# Editing a minibinder against a single-stranded DNA-binding protein

The target was a single-stranded DNA-binding protein from the yeast family Trichomonascaceae. The site lay mostly on its β-strands and adjoining loops, a surface mixing aromatic, polar and charged side chains.

Target sequence: MLKTFARSFSSTSKRADLAKFTAIGRIGSDIEISTSKNNVQYVRYPLAVQTTKSETSWFNITVFDERAIDFMSQYLNRGSTVYVEADASMSNYTSTAGENRHSLQLVQSTISPIIYRNKREDVEGEANAEA

Starting binder, 65 residues: SLEEEYLPTLNPEERREFKSQLKEQRRELEAEGYDEEEFERFYNKYVRSFALAILDDREEREANQ

Computed backbone of the complex, before any changes:
């Protein structure tokens, strides 16, 4: 009877479980750097993804990577089109009232710009069409 | 307030999303412990930028009809 040895690849291979979010969308707010209670800088922004001709889904993305924060704050503006990858998880916590709450958490792992936008966009209208 | 200035420009579905996101953003900013002046500055910047993003998204969708 040789079925008793355990293959520990699944227990030692953390890549067997994966939860990734990937999307192409538009940045839905100005990029603002926030600071947590623990003095950790982060960016949180909504990503607009048009899921049908008449419907847009808005996903909240959190960024902790310092180089991504620096890049986004300097070069990306509301309305920029980006490709985003994020690690997806559900955050479960108990509110102060004792209620169990659930929240989808999307922590950005990759961002690639597709279309840059100028801040306040007045320049884009001038560049695209002379009205 | 700035939020109240934008609400009339939004349709019911947009208003629902706007209010939902503003409630979440307010909660996040409150958790960070900014003083009142810094909080209002960050919050109002978000209100404006997200409202404009919603309106821009609507314009794009309508141009594709």

The starting binder met the target with its second and third helices. Helix 2 ran past target Trp58, Asn60, Arg44 and Tyr42, while helix 3 reached across target Ser29, Pro46, Trp58 and Arg26. Every structure and outcome here was predicted by computation, and none was measured. Each design was made from, and compared with, the best one so far, called the incumbent.

## Glu24→Gln + Glu60→Tyr

Glu24→Gln + Glu60→Tyr was superior to the start by the score and became the incumbent. In helix 2, binder Glu24 had formed a salt bridge with target Arg44 and a hydrogen bond to Asn60, and glutamine kept neither. In helix 3, Tyr60 rested against target Arg26, which the glutamate had only grazed. Aromatic rings pack well against arginine, and this may have outweighed the lost bonds.

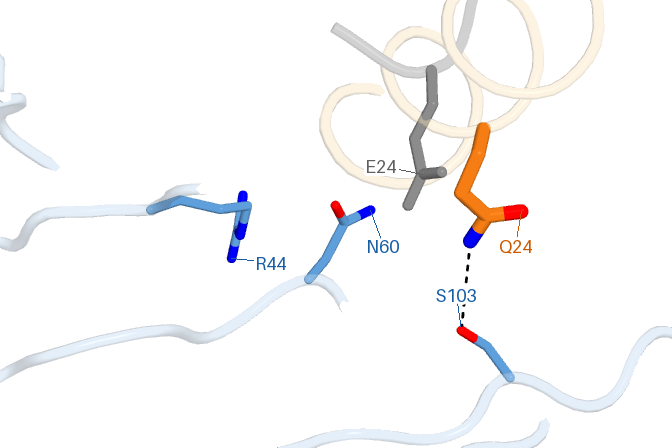
Binder Glu24→Gln, with the old side chain gray, the new one orange, and target Arg44, Asn60 and Ser103 blue. Here and below, any dashes link polar atoms that lie close in one sampled model; the text follows the consensus of the predictions, so the two can differ.

## Arg27→Trp + Ala53→Asp

With Arg27→Trp + Ala53→Asp, the modelled interaction became far weaker, and the binder could not be placed reliably. Binder Arg27 had sat near the like charge of target Arg101, and Ala53 had fitted against target Gly28 and Trp58. Burying a carboxylate in that snug spot was plausibly costly, though the bulky tryptophan may also have contributed.

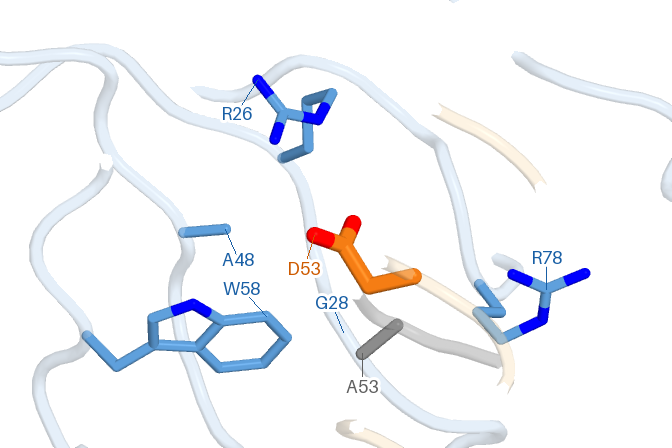
Binder Ala53→Asp beside target Gly28, Trp58 and Arg78.

## Glu5→Gln + Asp57→Tyr

Glu5→Gln + Asp57→Tyr was far inferior by the score and gave no dependable complex. The helix 1 edit removed a like charge near target Glu124, which seemed unlikely to hurt. Binder Asp57, however, had paired with target Arg26, hydrogen-bonded to Thr56 and touched Trp58, making its replacement the likelier cause.

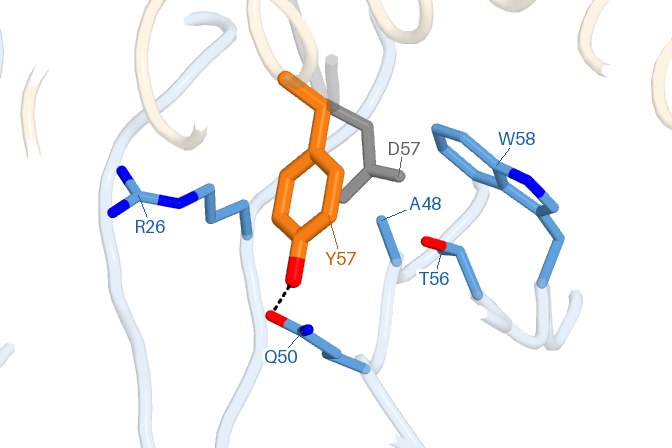
Binder Asp57→Tyr among target Arg26, Thr56 and Trp58.

## Ala53→Phe + Glu59→Ala + Tyr60→Ala

Ala53→Phe + Glu59→Ala + Tyr60→Ala weakened the modelled interaction. Phe53 reached more of the target, including Arg26, Ala48 and Arg78, but the binder shifted and its Asp57 lost hold of target Thr56. Ala60 gave up the packing against target Arg26, while position 59 had no lasting contact either way. The larger ring may have gained its contacts by displacing better ones.

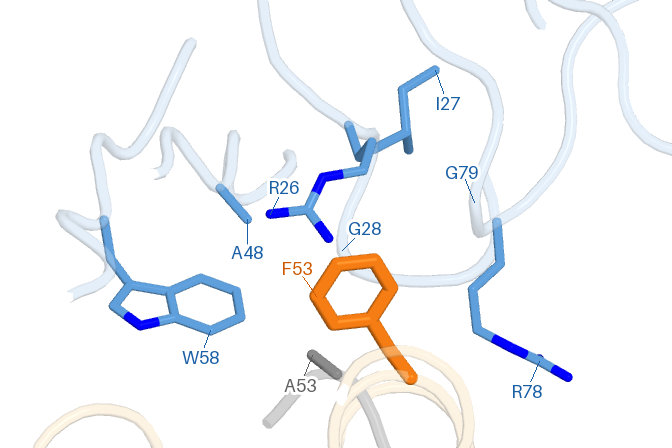
Binder Ala53→Phe with target Arg26, Gly28, Ala48, Trp58 and Arg78.

## Tyr60→Ser + Arg61→Leu

By the score, Tyr60→Ser + Arg61→Leu was far inferior, and its placement was uncertain. Near the end of helix 3, binder Tyr60 had leaned on target Arg26 and binder Arg61 on target Gln50. Changing both probably loosened that end of the helix.

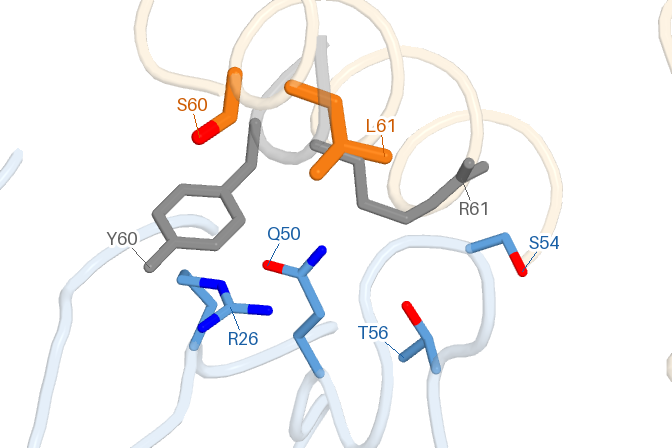
Binder Tyr60→Ser + Arg61→Leu, laid onto the earlier pose, near target Arg26 and Gln50.

## Asp57→Tyr + Glu59→Phe

The modelled interaction was much weaker after Asp57→Tyr + Glu59→Phe, with no reliable bound arrangement. Binder Glu59 had lacked a steady partner, so suspicion again fell on the loss of Asp57, whose bonds to target Arg26 and Thr56 a large neutral ring could hardly reproduce.

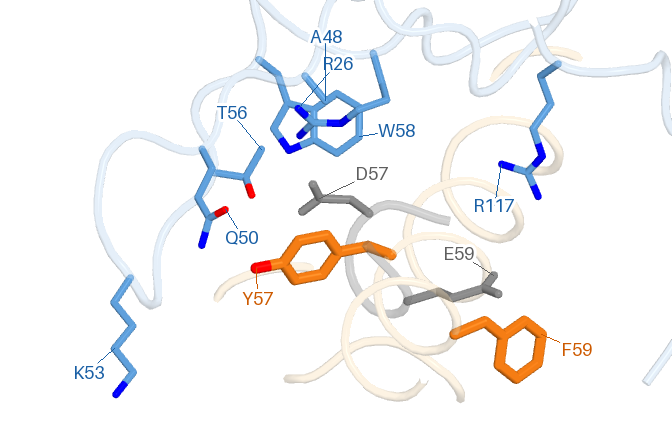
Binder Asp57→Tyr + Glu59→Phe, laid onto the earlier pose, near target Arg26, Thr56 and Trp58.

## Gln21→Met + Glu28→Met

Gln21→Met + Glu28→Met strengthened the modelled interaction, and both helix 2 edits were carried forward. Binder Gln21 had lain against target Trp58, and Met21 also reached Pro46. Met28 replaced a salt bridge to target Arg44 and a hydrogen bond to Asn60 with packing against both. Flexible nonpolar chains apparently suited this surface, even though binder Asp57 lost its salt bridge to target Arg26.

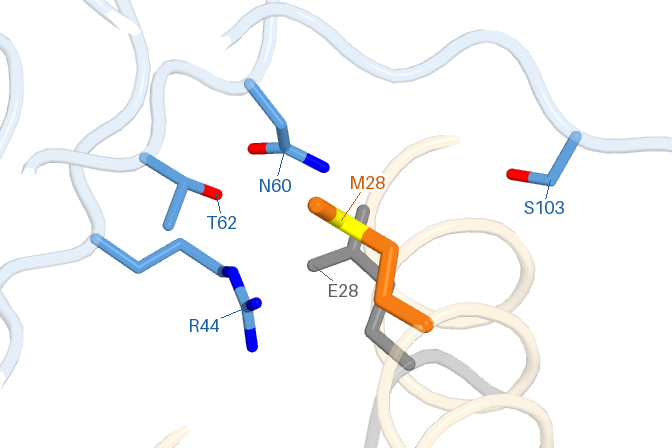
Binder Glu28→Met beside target Arg44 and Asn60.

## Leu29→Thr + Phe50→Tyr + Asp57→His

The design with Leu29→Thr + Phe50→Tyr + Asp57→His was inferior by the score. Thr29 lost faint contacts with target Tyr42 and Arg44, while Tyr50 sat more firmly on target Pro46. His57 kept the hydrogen bond to target Thr56 and added contact with Ala48. These contacts did not explain the decline, though removing a negative charge near target Arg26 may have mattered.

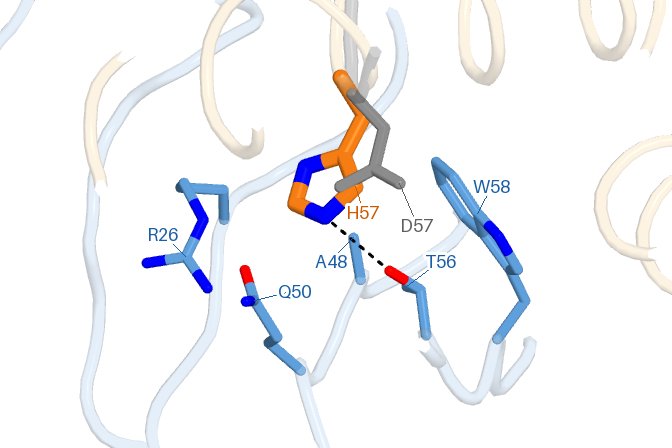
Binder Asp57→His among target Arg26, Ala48, Thr56 and Trp58.

## Gln25→Ala + Asp57→Glu + Tyr60→Ala

Gln25→Ala + Asp57→Glu + Tyr60→Ala left the modelled interaction far weaker and the complex unresolved. The alanines removed side chains that had brushed target Arg44 and Asn60 and covered Arg26. Glutamate preserved the charge at binder position 57, but its extra length may have spoiled the fit to target Thr56.

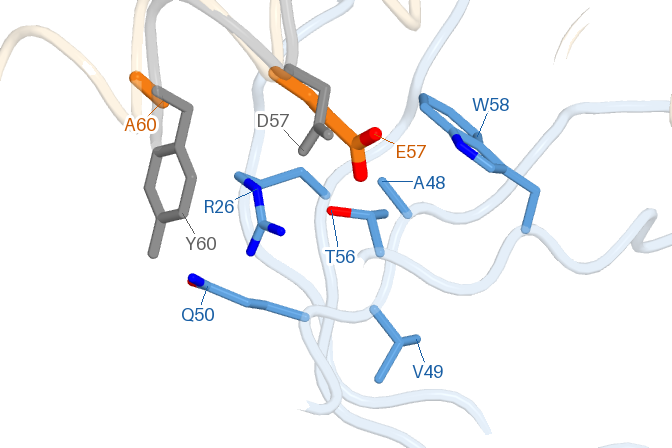
Binder Asp57→Glu + Tyr60→Ala, laid onto the earlier pose, near target Arg26, Thr56 and Trp58.

## Glu17→Pro + Met21→Gln + Ser49→Met

Glu17→Pro + Met21→Gln + Ser49→Met proved superior by the score and became the incumbent. The binder shifted, with Pro17 settling on target Trp58 and Met49 on target Ser29 and Pro46, whereas their predecessors had made only glancing contacts. Gln21 traded methionine's packing for a hydrogen bond to target Asn60. The new nonpolar contacts may have driven the gain, but no edit was tested alone.

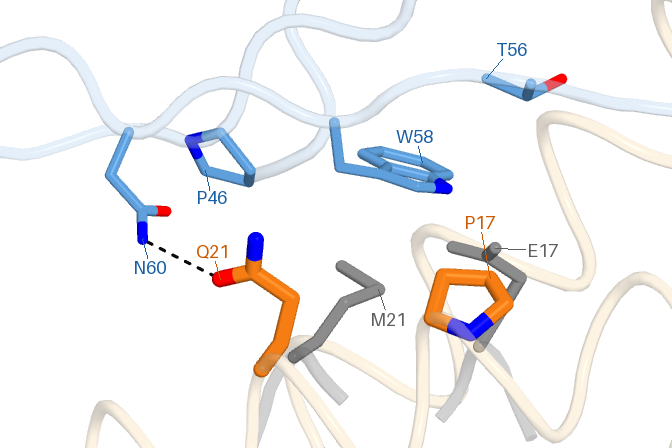
Binder Glu17→Pro + Met21→Gln with target Pro46, Thr56, Trp58 and Asn60.

## Arg27→Gln + Ala53→Phe + Asp57→Glu

Arg27→Gln + Ala53→Phe + Asp57→Glu was far inferior by the score, yielding no trustworthy placement. In the incumbent, Arg27 had hydrogen-bonded to target Tyr93, and Asp57 had regained its salt bridge to target Arg26. Enlarging both Ala53 and Asp57, a helical turn apart, plausibly crowded the binder face lying over target Trp58.

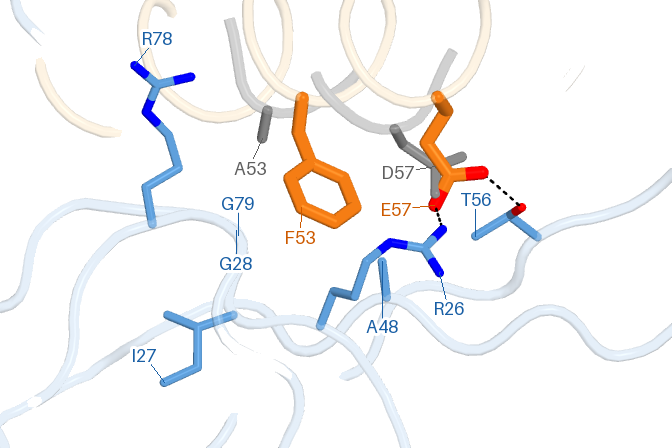
Binder Ala53→Phe + Asp57→Glu near target Arg26, Gly28, Thr56 and Arg78.

## Tyr6→Gln + Lys23→Glu + Glu59→Ala

After Tyr6→Gln + Lys23→Glu + Glu59→Ala, the modelled interaction weakened sharply and the binder found no clear position. Binder Glu59 had by then formed a salt bridge with target Arg120, which alanine could not keep. Yet Tyr6 had no steady target contact, and Lys23 had faced a like charge in target Arg101, so the contacts explained the size of the drop poorly.

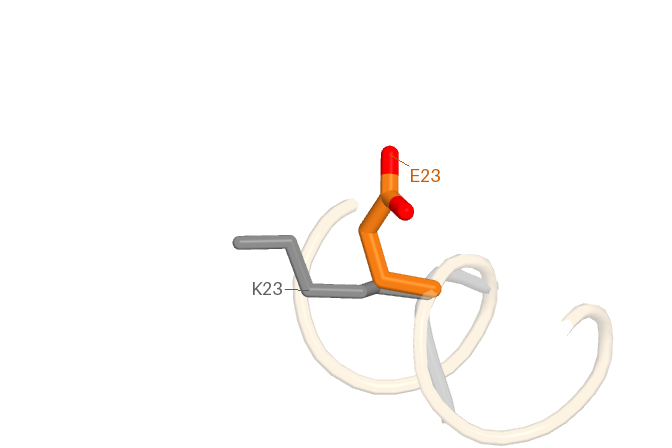
Binder Lys23→Glu, laid onto the earlier pose, with no target residue close enough to draw.

## Gln21→Tyr + Tyr46→Thr + Asp57→Ser

Gln21→Tyr + Tyr46→Thr + Asp57→Ser came out far inferior by the score, without a credible complex. Binder Gln21 had hydrogen-bonded to target Asn60, which binder Tyr46 had only skimmed. Serine could not replace the charge pairing of Asp57 with target Arg26, a likely cost, though the ring at position 21 may also have fitted badly.

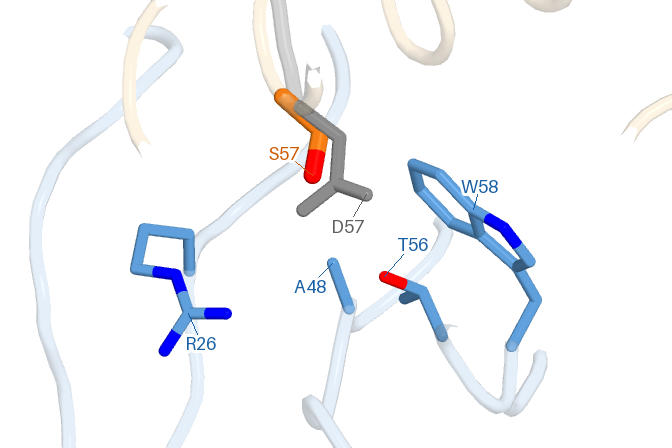
Binder Asp57→Ser, laid onto the earlier pose, near target Arg26, Thr56 and Trp58.

## Gln21→Met + Arg27→Gln + Phe50→Met

The modelled interaction grew stronger with Gln21→Met + Arg27→Gln + Phe50→Met, and all three edits were kept. Met21 exchanged a hydrogen bond for packing across target Pro46, Trp58, Phe59 and Asn60. Gln27 stayed against target Tyr93 without bringing a positive charge near Arg101, and Met50 covered target Pro46 and Trp58 as phenylalanine had.

Binder Gln25, Gly33 and Tyr46 also gained hydrogen bonds to target Arg44, Lys37 and Asn60, respectively. Broader packing and less repulsion probably helped, despite the loss of the salt bridge from binder Glu59 to target Arg120.

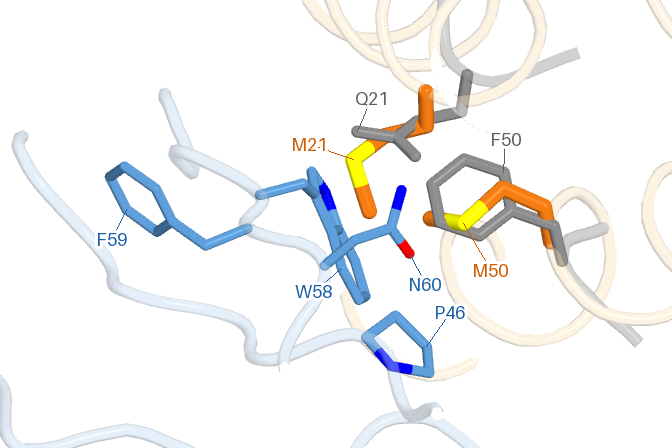
Binder Gln21→Met + Phe50→Met with target Pro46, Trp58, Phe59 and Asn60.

## Glu13→Asp + Glu32→Gln + Gly33→Lys

Glu13→Asp + Glu32→Gln + Gly33→Lys was about level by the score, so the incumbent stayed. Asp13 drew away from the like charge of target Glu55, and Gln32 bonded to the backbone of target Lys37. Lys33 reached the backbone of target Thr94 but lost glycine's bond to Lys37, and binder Arg61 left target Gln50. Gains and losses seemingly cancelled.

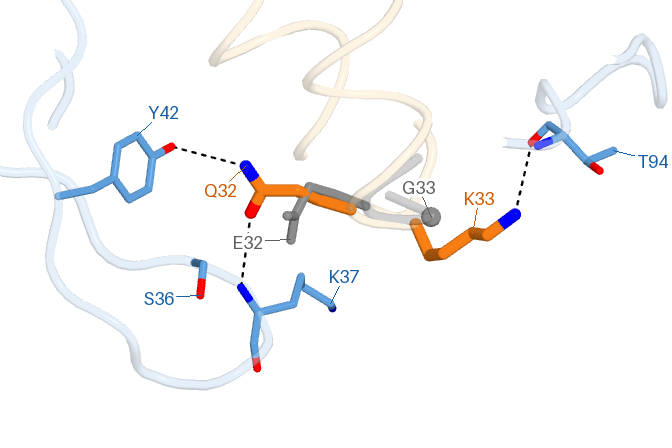
Binder Glu32→Gln + Gly33→Lys near target Ser36, Lys37, Tyr42 and Thr94.

## Glu32→Leu + Arg48→Ala

Glu32→Leu + Arg48→Ala made the modelled interaction far weaker. Binder position 32 only grazed the region around target Lys37 before and after, and Ala48 lost a marginal contact with target Asn128. Such small contact changes did not account for the result.

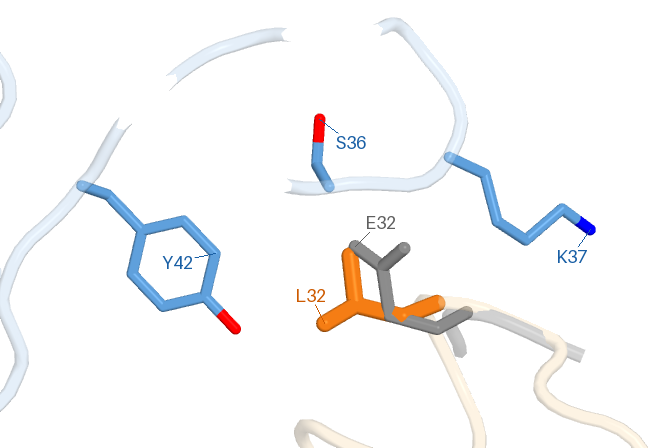
Binder Glu32→Leu beside target Ser36, Lys37 and Tyr42.

## Gln24→Tyr + Gly33→Trp + Lys45→Asn

By the score, Gln24→Tyr + Gly33→Trp + Lys45→Asn was far inferior, and no convincing complex emerged. Binder Gln24 had hydrogen-bonded to target Asn60, the Gly33 backbone had bonded to target Lys37, and Lys45 had paired with target Glu32. The edits put all these links at risk, and tryptophan may also have strained the loop after helix 2.

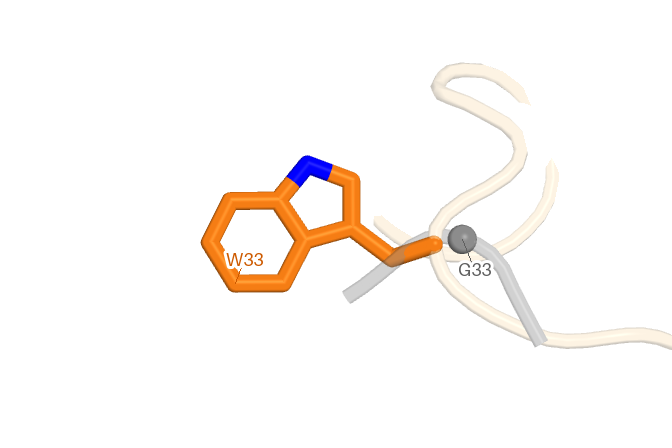
Binder Gly33→Trp, laid onto the earlier pose, with no target residue close enough to draw.

## Tyr60→Met + Arg61→Ile

Tyr60→Met + Arg61→Ile gave a weaker modelled interaction. Met60 still lay against target Arg26, but Ile61 lost arginine's contacts with target Gln50 and Ser54 and scarcely reached Thr56. The shorter, branched side chain was the likelier cause, although methionine may also have been a poorer partner for target Arg26.

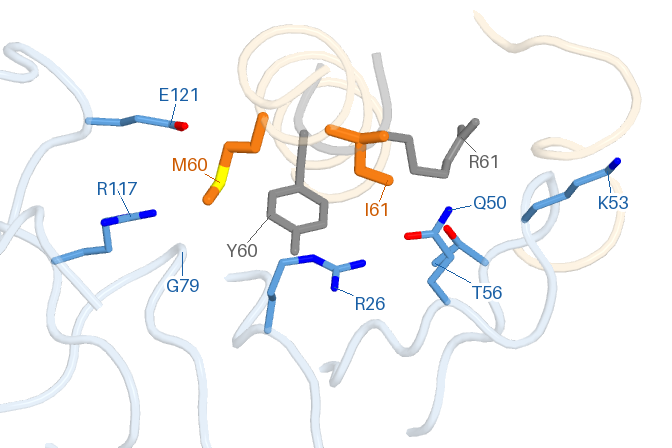
Binder Tyr60→Met + Arg61→Ile near target Arg26, Gln50 and Thr56.

## Gln25→Thr + Met28→Tyr + Leu52→Tyr

The design carrying Gln25→Thr + Met28→Tyr + Leu52→Tyr was far inferior by the score. Thr25 lost the hydrogen bond to target Arg44, Tyr28 touched target Tyr42 as well as Arg44, and position 52 remained without a steady partner. The binder shifted, parting its Tyr34 from target Lys37 and its Arg61 from target Gln50. Extra bulk at position 28 may have pushed it out of place.

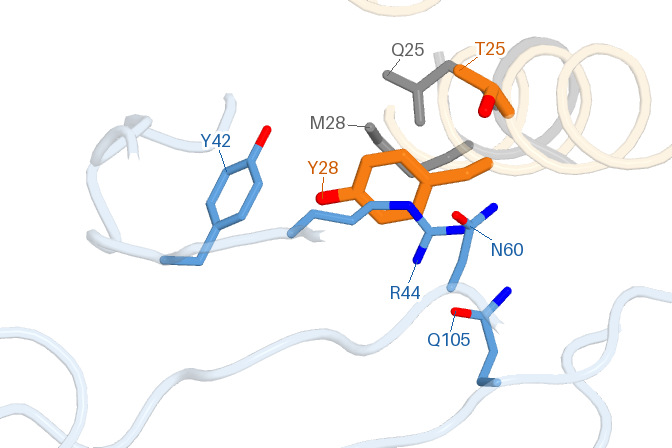
Binder Gln25→Thr + Met28→Tyr beside target Tyr42, Arg44 and Asn60.

## The final design

The best design overall came from Gln21→Met + Arg27→Gln + Phe50→Met. It was far superior to the start by the score, and its interface was predicted with confidence. Relative to the start, it carried Glu17→Pro + Gln21→Met + Glu24→Gln + Arg27→Gln + Glu28→Met + Ser49→Met + Phe50→Met + Glu60→Tyr.

Final sequence: SLEEEYLPTLNPEERRPFKSMLKQQRQMLEAEGYDEEEFERFYNKYVRMMALAILDDREYREANQ

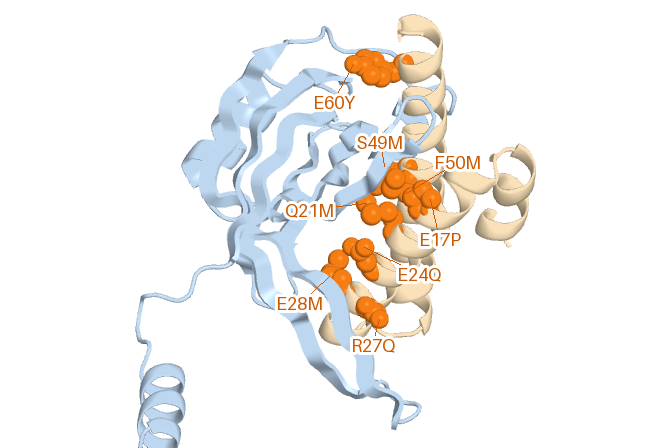
The whole final complex, with the target pale blue, the binder pale orange and the side chains that differ from the start as orange spheres.

## What this target wanted from a binder

The predictions favored a nonpolar cover over target Trp58 and Pro46, supplied by binder Pro17, Met21, Met49, Met50, Ala53 and Ile54, with Met28 lying against target Arg44. Methionine featured in several gains, perhaps because it can mould itself to a sheet surface. Position 53, facing target Gly28, appeared to need a small, uncharged side chain.

Toward the end of helix 3, they favored Asp57, a short carboxylate serving both target Arg26 and Thr56. Every design that replaced it fared worse, even with glutamate, although each carried other edits. Beside it, the preferred residues were an aromatic Tyr60 against target Arg26 and a long Arg61 reaching target Gln50 and Ser54.

Around this core, the favored contacts were largely polar. Binder Gln24 and Tyr46 bonded to target Asn60, Gln25 to target Arg44, and the Gly33 backbone to target Lys37. Binder Lys45 paired with target Glu32, and a neutral Gln27 lay on target Tyr93.

The predictions argued against charge or bulk at binder position 53, replacing Asp57, or trimming positions 60 and 61, and more tentatively against large rings at 21, 24, 27, 28 and 33. Because edits always came in groups, these preferences remained inferences. Extra contacts at an edited residue did not by themselves make a better design, particularly when established contacts elsewhere were lost.